# Reading a minibinder interface, edit by edit

The target is a helix-turn-helix transcriptional regulator from Oxalobacteraceae, possibly a single domain of it.

Target sequence: MATLASYRENRGMPIASPHSKDKALTAFGAGIRRARKEREVSQEELALKCGIDRSYMGSIERGEQNTGLLHIARIAKALDMKISELMIVSKL

Starting binder: STKETLEGLLREAEEEGSEDAVIAAEAFIQAIEAMEMGLPKAMMLFRMAYSETKGLYASETNPRVKDILRRMIEASERFIRENS

Here is the predicted structure of the unmutated complex.
């Protein structure tokens, strides 16, 4: 959790502070897209390698999904990157 | 250390063939490595992995994998307490 309030299990209540996490997810999406393009891998090819739906992969890259770290970890692994390398490319 | 504990759990997850447990352990380890490098969002990523691993634990039916996930959760909770 980025903060206790941001990650508290919240049955029936909205997450109180999503902004820091949302910015990081948007940055990861842009970083994934950059890293993918540098490797000349299509969005469809990356999605297939990750076992992730192509439409969902597109949403991740655009920052339109509340993507968890485990999905980001699968994507980094498919690109032969450590999470730290992807963070650097994503300016995190 | 927490990293050494998680590395042991990674080996156990690999032996059990649980892809989810492997990815979870790797995410925790790599988040710690990112913290060691001074990357500013690394603790946020560690906490995200913790939250997602609790979900994996809740749905896991293989008792050996469930035990691995439980021990990851316990190690990560200690780490969060010590680094808060």
């Amino acid at each position: 959790m980025a903060t206790l309030a941001s990650y508290r299990e919240n049955r029936g209540m909205p997450i109180a502070s999503p902004h820091s996490k949302d910015k990081a997810l948007t940055a990861f999406g842009a970083g994934i897209r950059r890293a993918r393009k540098e490797r000349e891998v299509s969005q469809e090819e990356l999605a297939l390698k990750c076992g992730i739906d192509r439409s969902y992969m597109g949403s991740i890259e655009r920052g339109e999904q509340n993507t968890g770290l485990l999905h980001i970890a699968r994507i980094a692994k498919a690109l032969d990157m450590k999470i730290s390398e992807l963070m650097i490319v994503s300016k995190l | 250390s927490t990293k050494e504990t998680l590395e042991g759990l990674l080996r156990e997850a690999e032996e059990e063939g649980s892809e989810d447990a492997v990815i979870a352990a790797e995410a925790f380890i790599q988040a710690i490595e990112a913290m060691e490098m001074g990357l500013p969002k690394a603790m946020m990523l560690f906490r995200m992995a913790y939250s997602e691993t609790k979900g994996l634990y809740a749905s896991e039916t293989n008792p050996r994998v469930k035990d691995i996930l439980r021990r990851m959760i316990e190690a990560s909770e200690r780490f969060i307490r010590e680094n808060s």

Every structure and binding effect described here was predicted by computation, not measured.

## Variant 1

With alanine 27 to glycine, in the binder's helix 2, predicted affinity fell. Ala27 had packed against target Leu69, which glycine only grazed, and binder Glu33 lost its salt bridge to target Lys82. Glycine's poor fit in helices may have contributed.

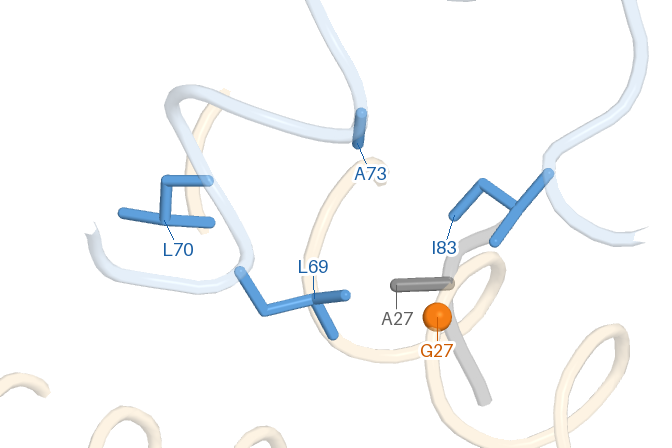
Alanine 27 to glycine near target Leu69 and Ile83, with the old side chain gray, the new orange and target residues blue. In every panel, a dashed line is a polar contact in that particular model; the text goes by what most predictions agree on, which may be fewer bonds.

## Variant 2

Glutamate 19 to aspartate (helix 2) and lysine 41 to tyrosine (helix 3) gave a better predicted interface than the start. The shorter Asp19 gave up a salt bridge to target Arg74. Tyr41 lost lysine's hydrogen bond to target Ser20 but kept packing on Leu92 and added Ala24. A ring plausibly suited those nonpolar neighbors, though neither edit was tested alone. Both were carried forward in the current lead.

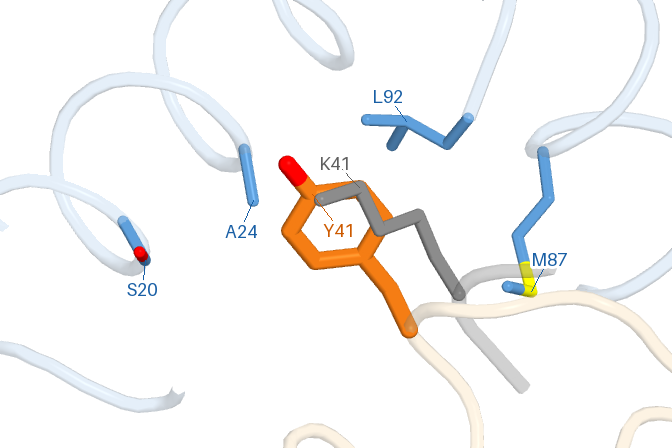
Lysine 41 to tyrosine among target Ser20, Ala24, Met87 and Leu92.

## Variant 3

The complex bearing leucine 45 to alanine and glutamate 52 to lysine, both in helix 3, was predicted to be far looser than the current lead's. No reliable binding arrangement emerged. Leu45 had packed against target Phe28, Leu69 and Met87, while Glu52 had hydrogen-bonded to the backbone of target Leu69 and Leu70. Alanine offers less nonpolar surface and lysine's amine cannot accept such bonds, so either could have been responsible.

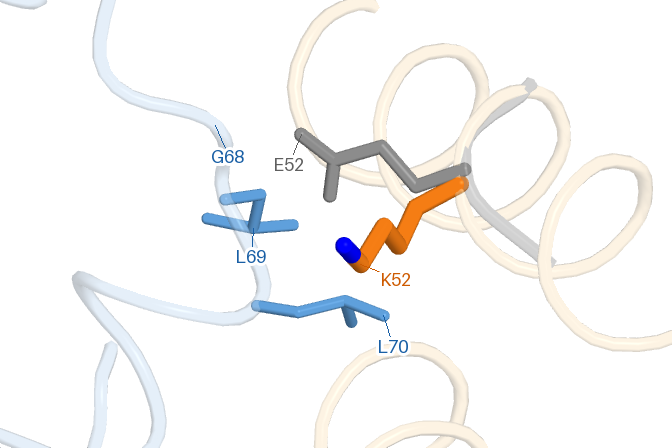
Glutamate 52 to lysine, overlaid on the earlier pose, beside target Gly68, Leu69 and Leu70.

## Variant 4

With lysine 3 to isoleucine (helix 1) and glutamine 30 to asparagine (helix 2), predicted affinity fell sharply. Position 3 made no lasting target contact in either form. Asn30, like glutamine, packed on target Lys82 and Ile83 and hydrogen-bonded to the Ile83 backbone. The contacts did not explain so large a loss.

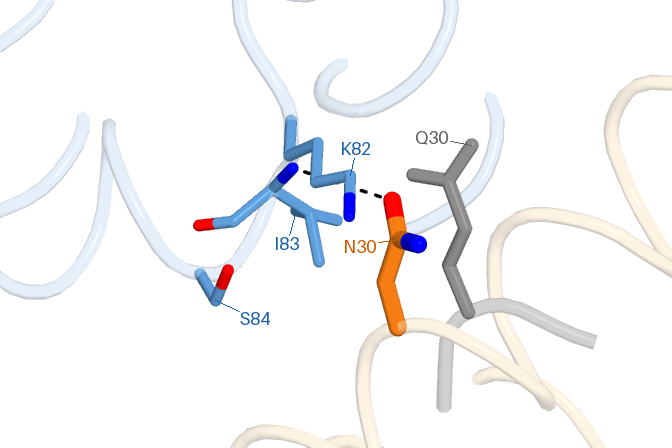
Glutamine 30 to asparagine beside target Lys82, Ile83 and Ser84.

## Variant 5

For alanine 34 to tryptophan (helix 2) with alanine 49 to valine (helix 3), the predicted interface was much worse than the current lead's. The binder could not be placed with confidence. Ala34 had rested against target Met87, and Ala49 had brushed Leu69. Both replacements added bulk, which suggested crowding at one or both sites.

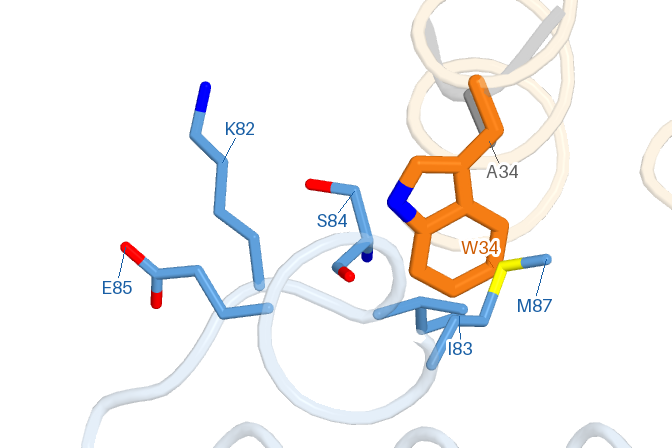
Alanine 34 to tryptophan, overlaid on the earlier pose, near target Ile83, Ser84 and Met87.

## Variant 6

The complex bearing isoleucine 23 to leucine, in helix 2, was predicted to be looser. Leucine kept isoleucine's packing on target Leu70 and Arg74 and even added Ala73. Lost contacts therefore could not account for the result; the different branching may have fitted less well.

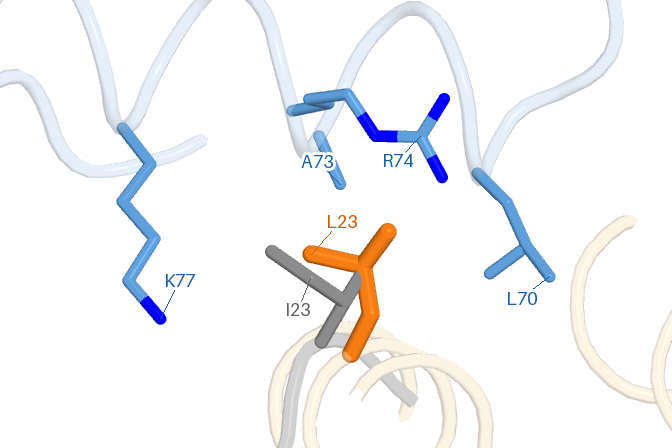
Isoleucine 23 to leucine beside target Leu70, Ala73 and Arg74.

## Variant 7

With isoleucine 23 to tyrosine, predicted affinity dropped steeply. The ring left target Leu70 and lay against Arg74 and Lys77, while binder Asp20 lost its salt bridge to Arg74. A large, rigid side chain probably disturbed this neighboring charge pair.

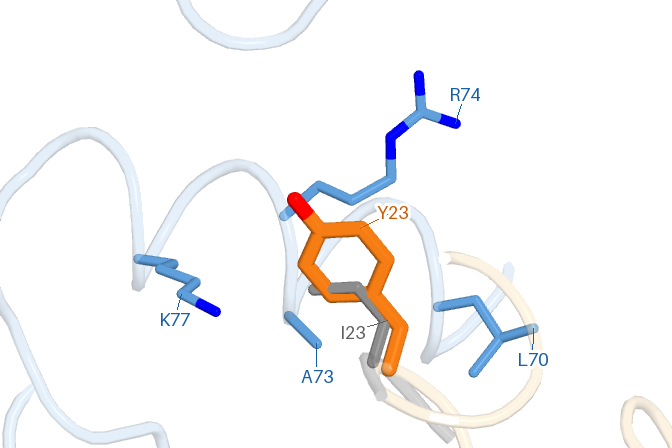
Isoleucine 23 to tyrosine near target Leu70, Arg74 and Lys77.

## Variant 8

Threonine 5 to valine (helix 1) and methionine 48 to isoleucine (helix 3) gave a predicted interface worse than the current lead's. Position 5 stayed off the target. Ile48 retained packing on target Lys21 and Leu69 and added Leu25, but binder Ala34 lost contact with target Met87. Flexible methionine may have fitted better, although the pairing left the cause open.

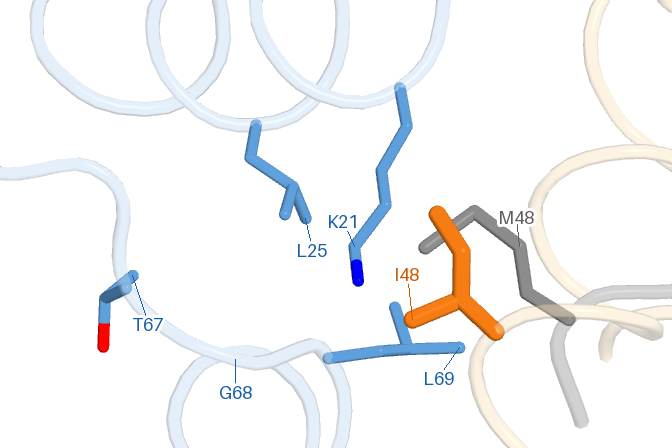
Methionine 48 to isoleucine among target Lys21, Leu25 and Leu69.

## Variant 9

The complex bearing leucine 45 to arginine, in helix 3, was predicted to be much looser, with no dependable pose. This single edit brought a charge to where leucine had met target Phe28, Leu69 and Met87. Together with variant 3, it suggested that this patch needed a substantial hydrophobic side chain.

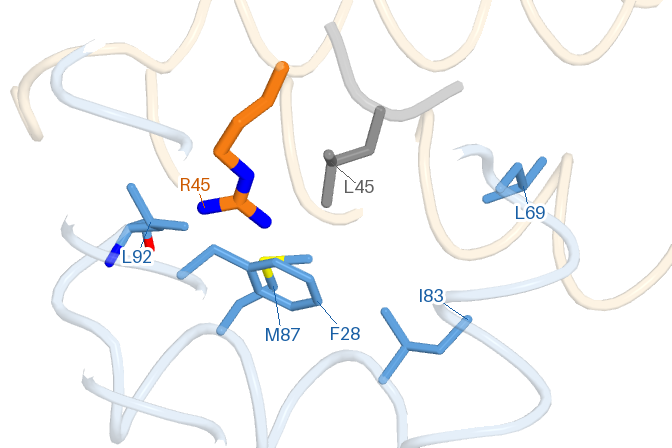
Leucine 45 to arginine at target Phe28, Leu69 and Met87.

## Variant 10

With isoleucine 23 to arginine (helix 2) and methionine 48 to serine (helix 3), predicted affinity fell greatly. Arg23 left target Leu70 and put positive charge beside target Arg74, which lost its salt bridge to binder Asp20. Ser48 no longer packed on target Lys21 and scarcely reached Leu69. Repulsion and lost packing were both plausible causes.

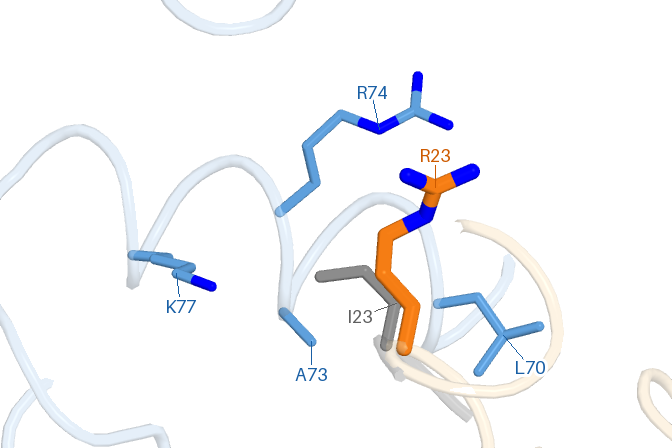
Isoleucine 23 to arginine beside target Leu70 and Arg74.

## Variant 11

For alanine 42 to methionine, in helix 3, the predicted interface was far worse. Ala42 had just touched target Met87; with methionine, the binder shifted and position 42 grazed Tyr7 instead. Binder Tyr41 and Met44 gained packing on target Tyr7, but Ala34 and Leu39 lost target Met87. The longer side chain apparently lacked room in the original arrangement.

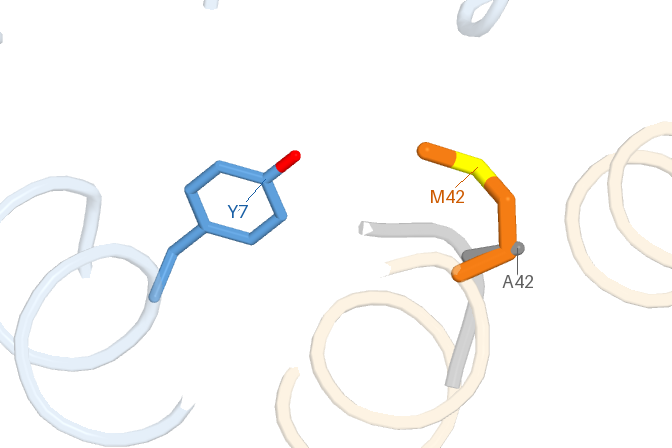
Alanine 42 to methionine near target Tyr7, with the old binder overlaid on the new pose.

## Variant 12

The complex bearing alanine 42 to phenylalanine and glutamate 52 to lysine, both in helix 3, was predicted to be far looser. No trustworthy pose was found. Phenylalanine probably crowded the space by target Met87, while lysine removed the carboxylate that had bonded to the target backbone at Leu69 and Leu70. Their effects could not be separated.

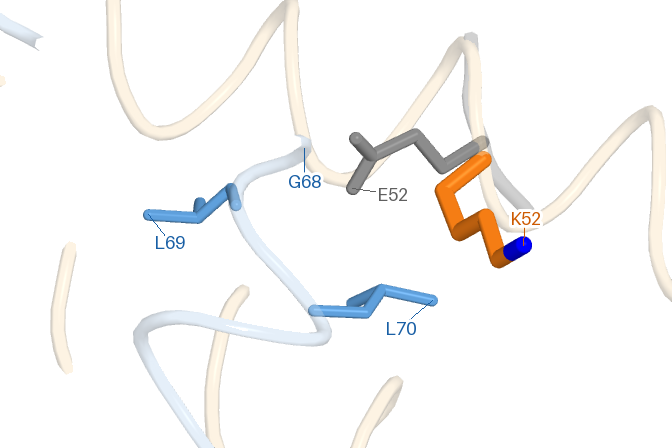
Glutamate 52 to lysine, overlaid on the earlier pose, near target Gly68, Leu69 and Leu70.

## Variant 13

With isoleucine 23 to leucine and glutamate 26 to aspartate, both in helix 2, predicted affinity fell sharply. Leu23 made the same contacts as in variant 6, where the loss was smaller, so the extra cost pointed to Asp26. It kept the negative charge but lost the salt bridge to target Lys77, presumably because it was too short.

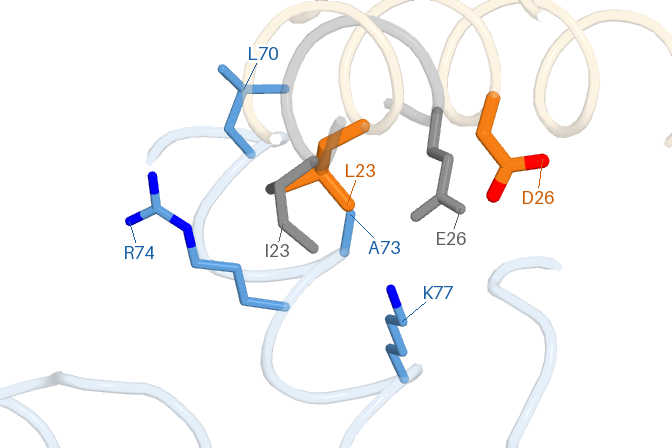
Isoleucine 23 to leucine and glutamate 26 to aspartate near target Leu70, Ala73, Arg74 and Lys77.

## Variant 14

Alanine 31 to leucine, in helix 2, gave a predicted interface better than the current lead's. Alanine had made no steady target contact, whereas leucine reached target Ile83, probably filling unused hydrophobic space. Binder Gly38 also gained a backbone hydrogen bond to target Arg11, and binder Tyr41 and Met44 gained packing on target Pro14 and Ala16, respectively. This variant became the current lead.

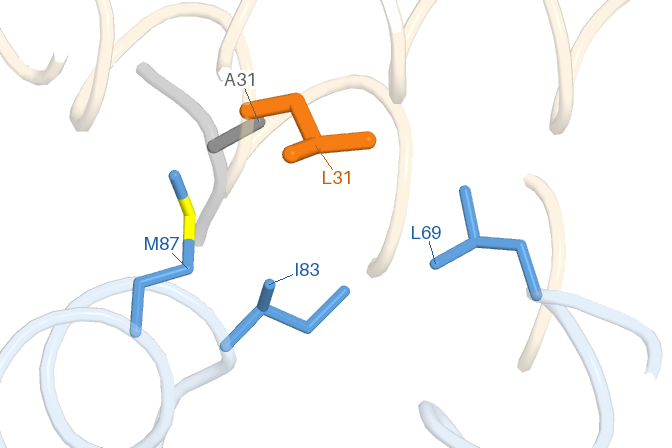
Alanine 31 to leucine among target Leu69, Ile83 and Met87.

## Variant 15

The complex bearing glutamate 26 to phenylalanine (helix 2) and proline 40 to glutamate (the loop after it) was predicted to be about as tight as the current lead's. Phe26 traded the salt bridge to target Lys77 for packing on Ala73, Lys77 and Ile83. Glu40 lost proline's contacts with target Arg11 and Leu92. Gains and losses may have balanced, and neither edit was kept.

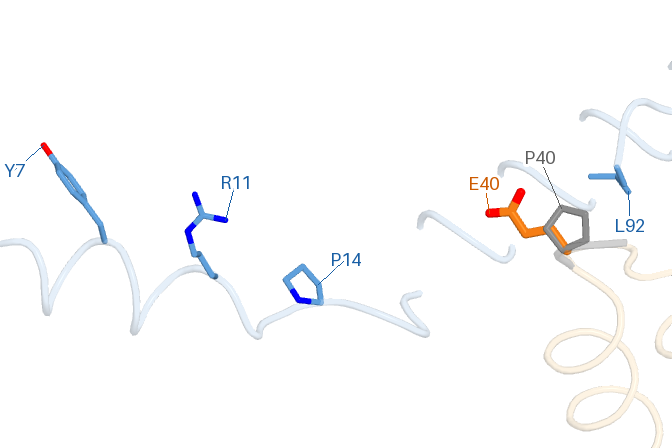
Proline 40 to glutamate near target Arg11 and Leu92.

## Variant 16

With alanine 34 to valine (helix 2) and tyrosine 41 to glutamine (helix 3), predicted affinity stayed about level, so the current lead remained. The binder shifted, and Val34 packed on target Ser84 as well as Met87. Gln41 lost tyrosine's packing on target Pro14, Ala24 and Leu92. Valine may have compensated, or the ring mattered less than its contacts implied.

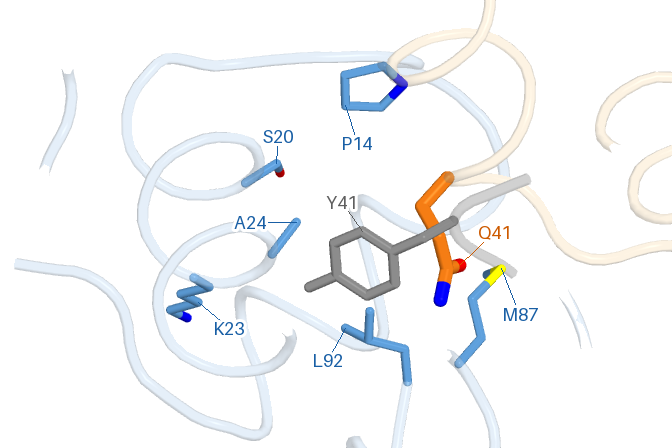
Tyrosine 41 to glutamine near target Pro14, Ala24, Met87 and Leu92.

## Variant 17

Isoleucine 23 to methionine and glutamate 36 to lysine, both in helix 2, left the predicted interface roughly equal to the current lead's and were not kept. Met23 left target Leu70 but packed on Ala73, Arg74 and Lys77, perhaps helped by being flexible and uncharged. Position 36 lost only a faint contact with target Leu4.

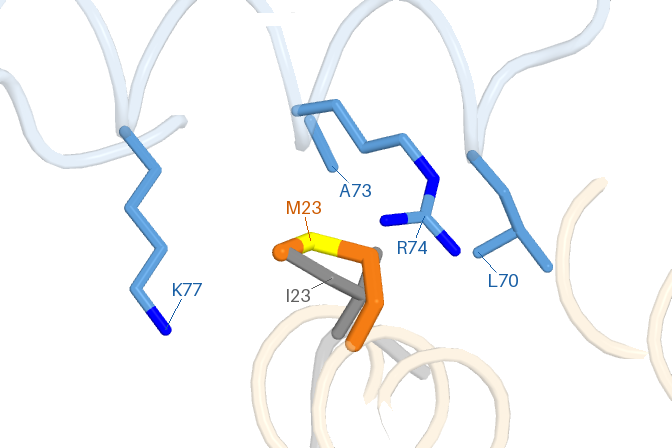
Isoleucine 23 to methionine beside target Leu70, Ala73, Arg74 and Lys77.

## Variant 18

The complex bearing glutamate 36 to methionine (helix 2) and glutamate 82 to asparagine (helix 4) was predicted to be about as tight as the current lead's, which stayed in place. Position 36 no longer brushed target Leu4, and position 82 lost a backbone hydrogen bond to target Arg8. Both contacts appeared dispensable.

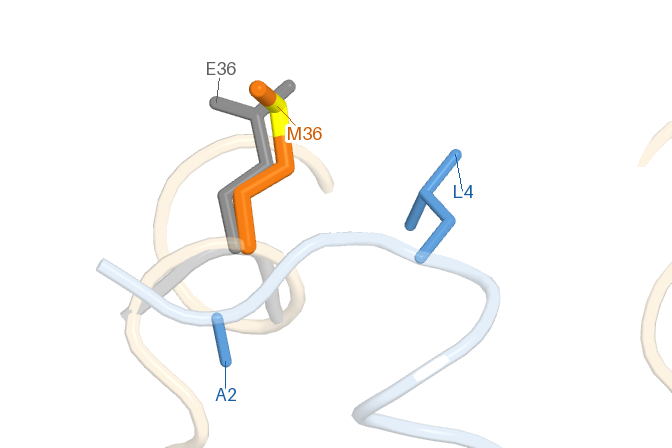
Glutamate 36 to methionine near target Ala2 and Leu4.

## Variant 19

With proline 40 to isoleucine, in the loop between helices 2 and 3, predicted affinity hardly moved, and the edit was not kept. Ile40 exchanged proline's packing on target Arg11 and Leu92 for Met13 and Pro14, adding a backbone hydrogen bond to Tyr7. This loop seemed to accommodate several sets of contacts.

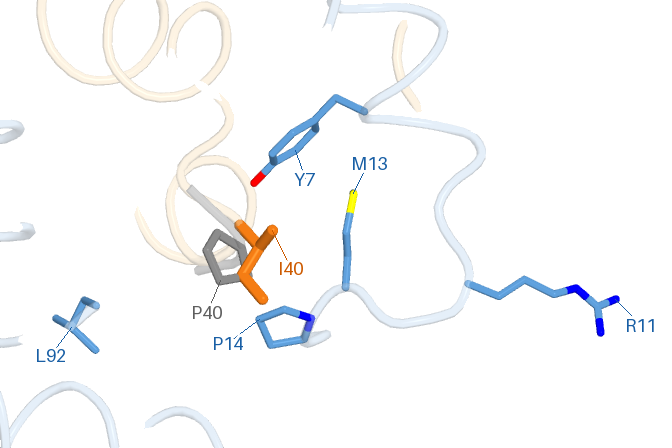
Proline 40 to isoleucine among target Tyr7, Arg11, Met13, Pro14 and Leu92.

## What the predictions favor

The best design was variant 14, carrying glutamate 19 to aspartate, alanine 31 to leucine and lysine 41 to tyrosine. Its interface was confidently modelled, and it was predicted to bind far better than the start.

Final binder: STKETLEGLLREAEEEGSDDAVIAAEAFIQLIEAMEMGLPYAMMLFRMAYSETKGLYASETNPRVKDILRRMIEASERFIRENS

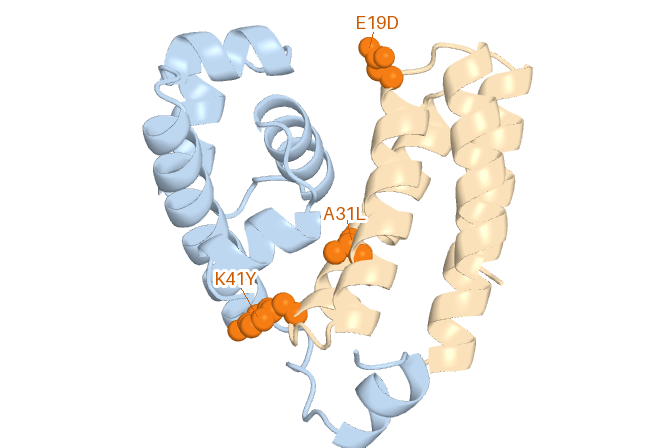
The final complex, with the target pale blue, the binder pale orange and side chains that differ from the start as orange spheres.

The predictions favored a hydrophobic center built on binder helices 2 and 3: Leu45 against target Phe28, Leu69 and Met87, Leu31 against Ile83, and Met48 against Lys21 and Leu69. Binder position 23 suited isoleucine, or possibly methionine, beside target Arg74. Tyr41 belonged to an improving pair but was not shown to be essential.

Around that center, the favored design paired binder Asp20, Glu26 and Glu33 with target Arg74, Lys77 and Lys82. Position 26 seemed to need enough length to reach the target, through either charge or packing. Binder Gln30 and Glu52 bonded to the target backbone and seemed worth keeping, although neither was edited alone.

The predictions were tolerant at binder positions 36, 40 and 82. They argued against glycine at 27, bulk at 42, arginine at 45, aspartate at 26, and leucine or tyrosine at 23. Paired edits also cast doubt on tryptophan at 34, positive charge at 23 or 52, and small side chains at 45 or 48.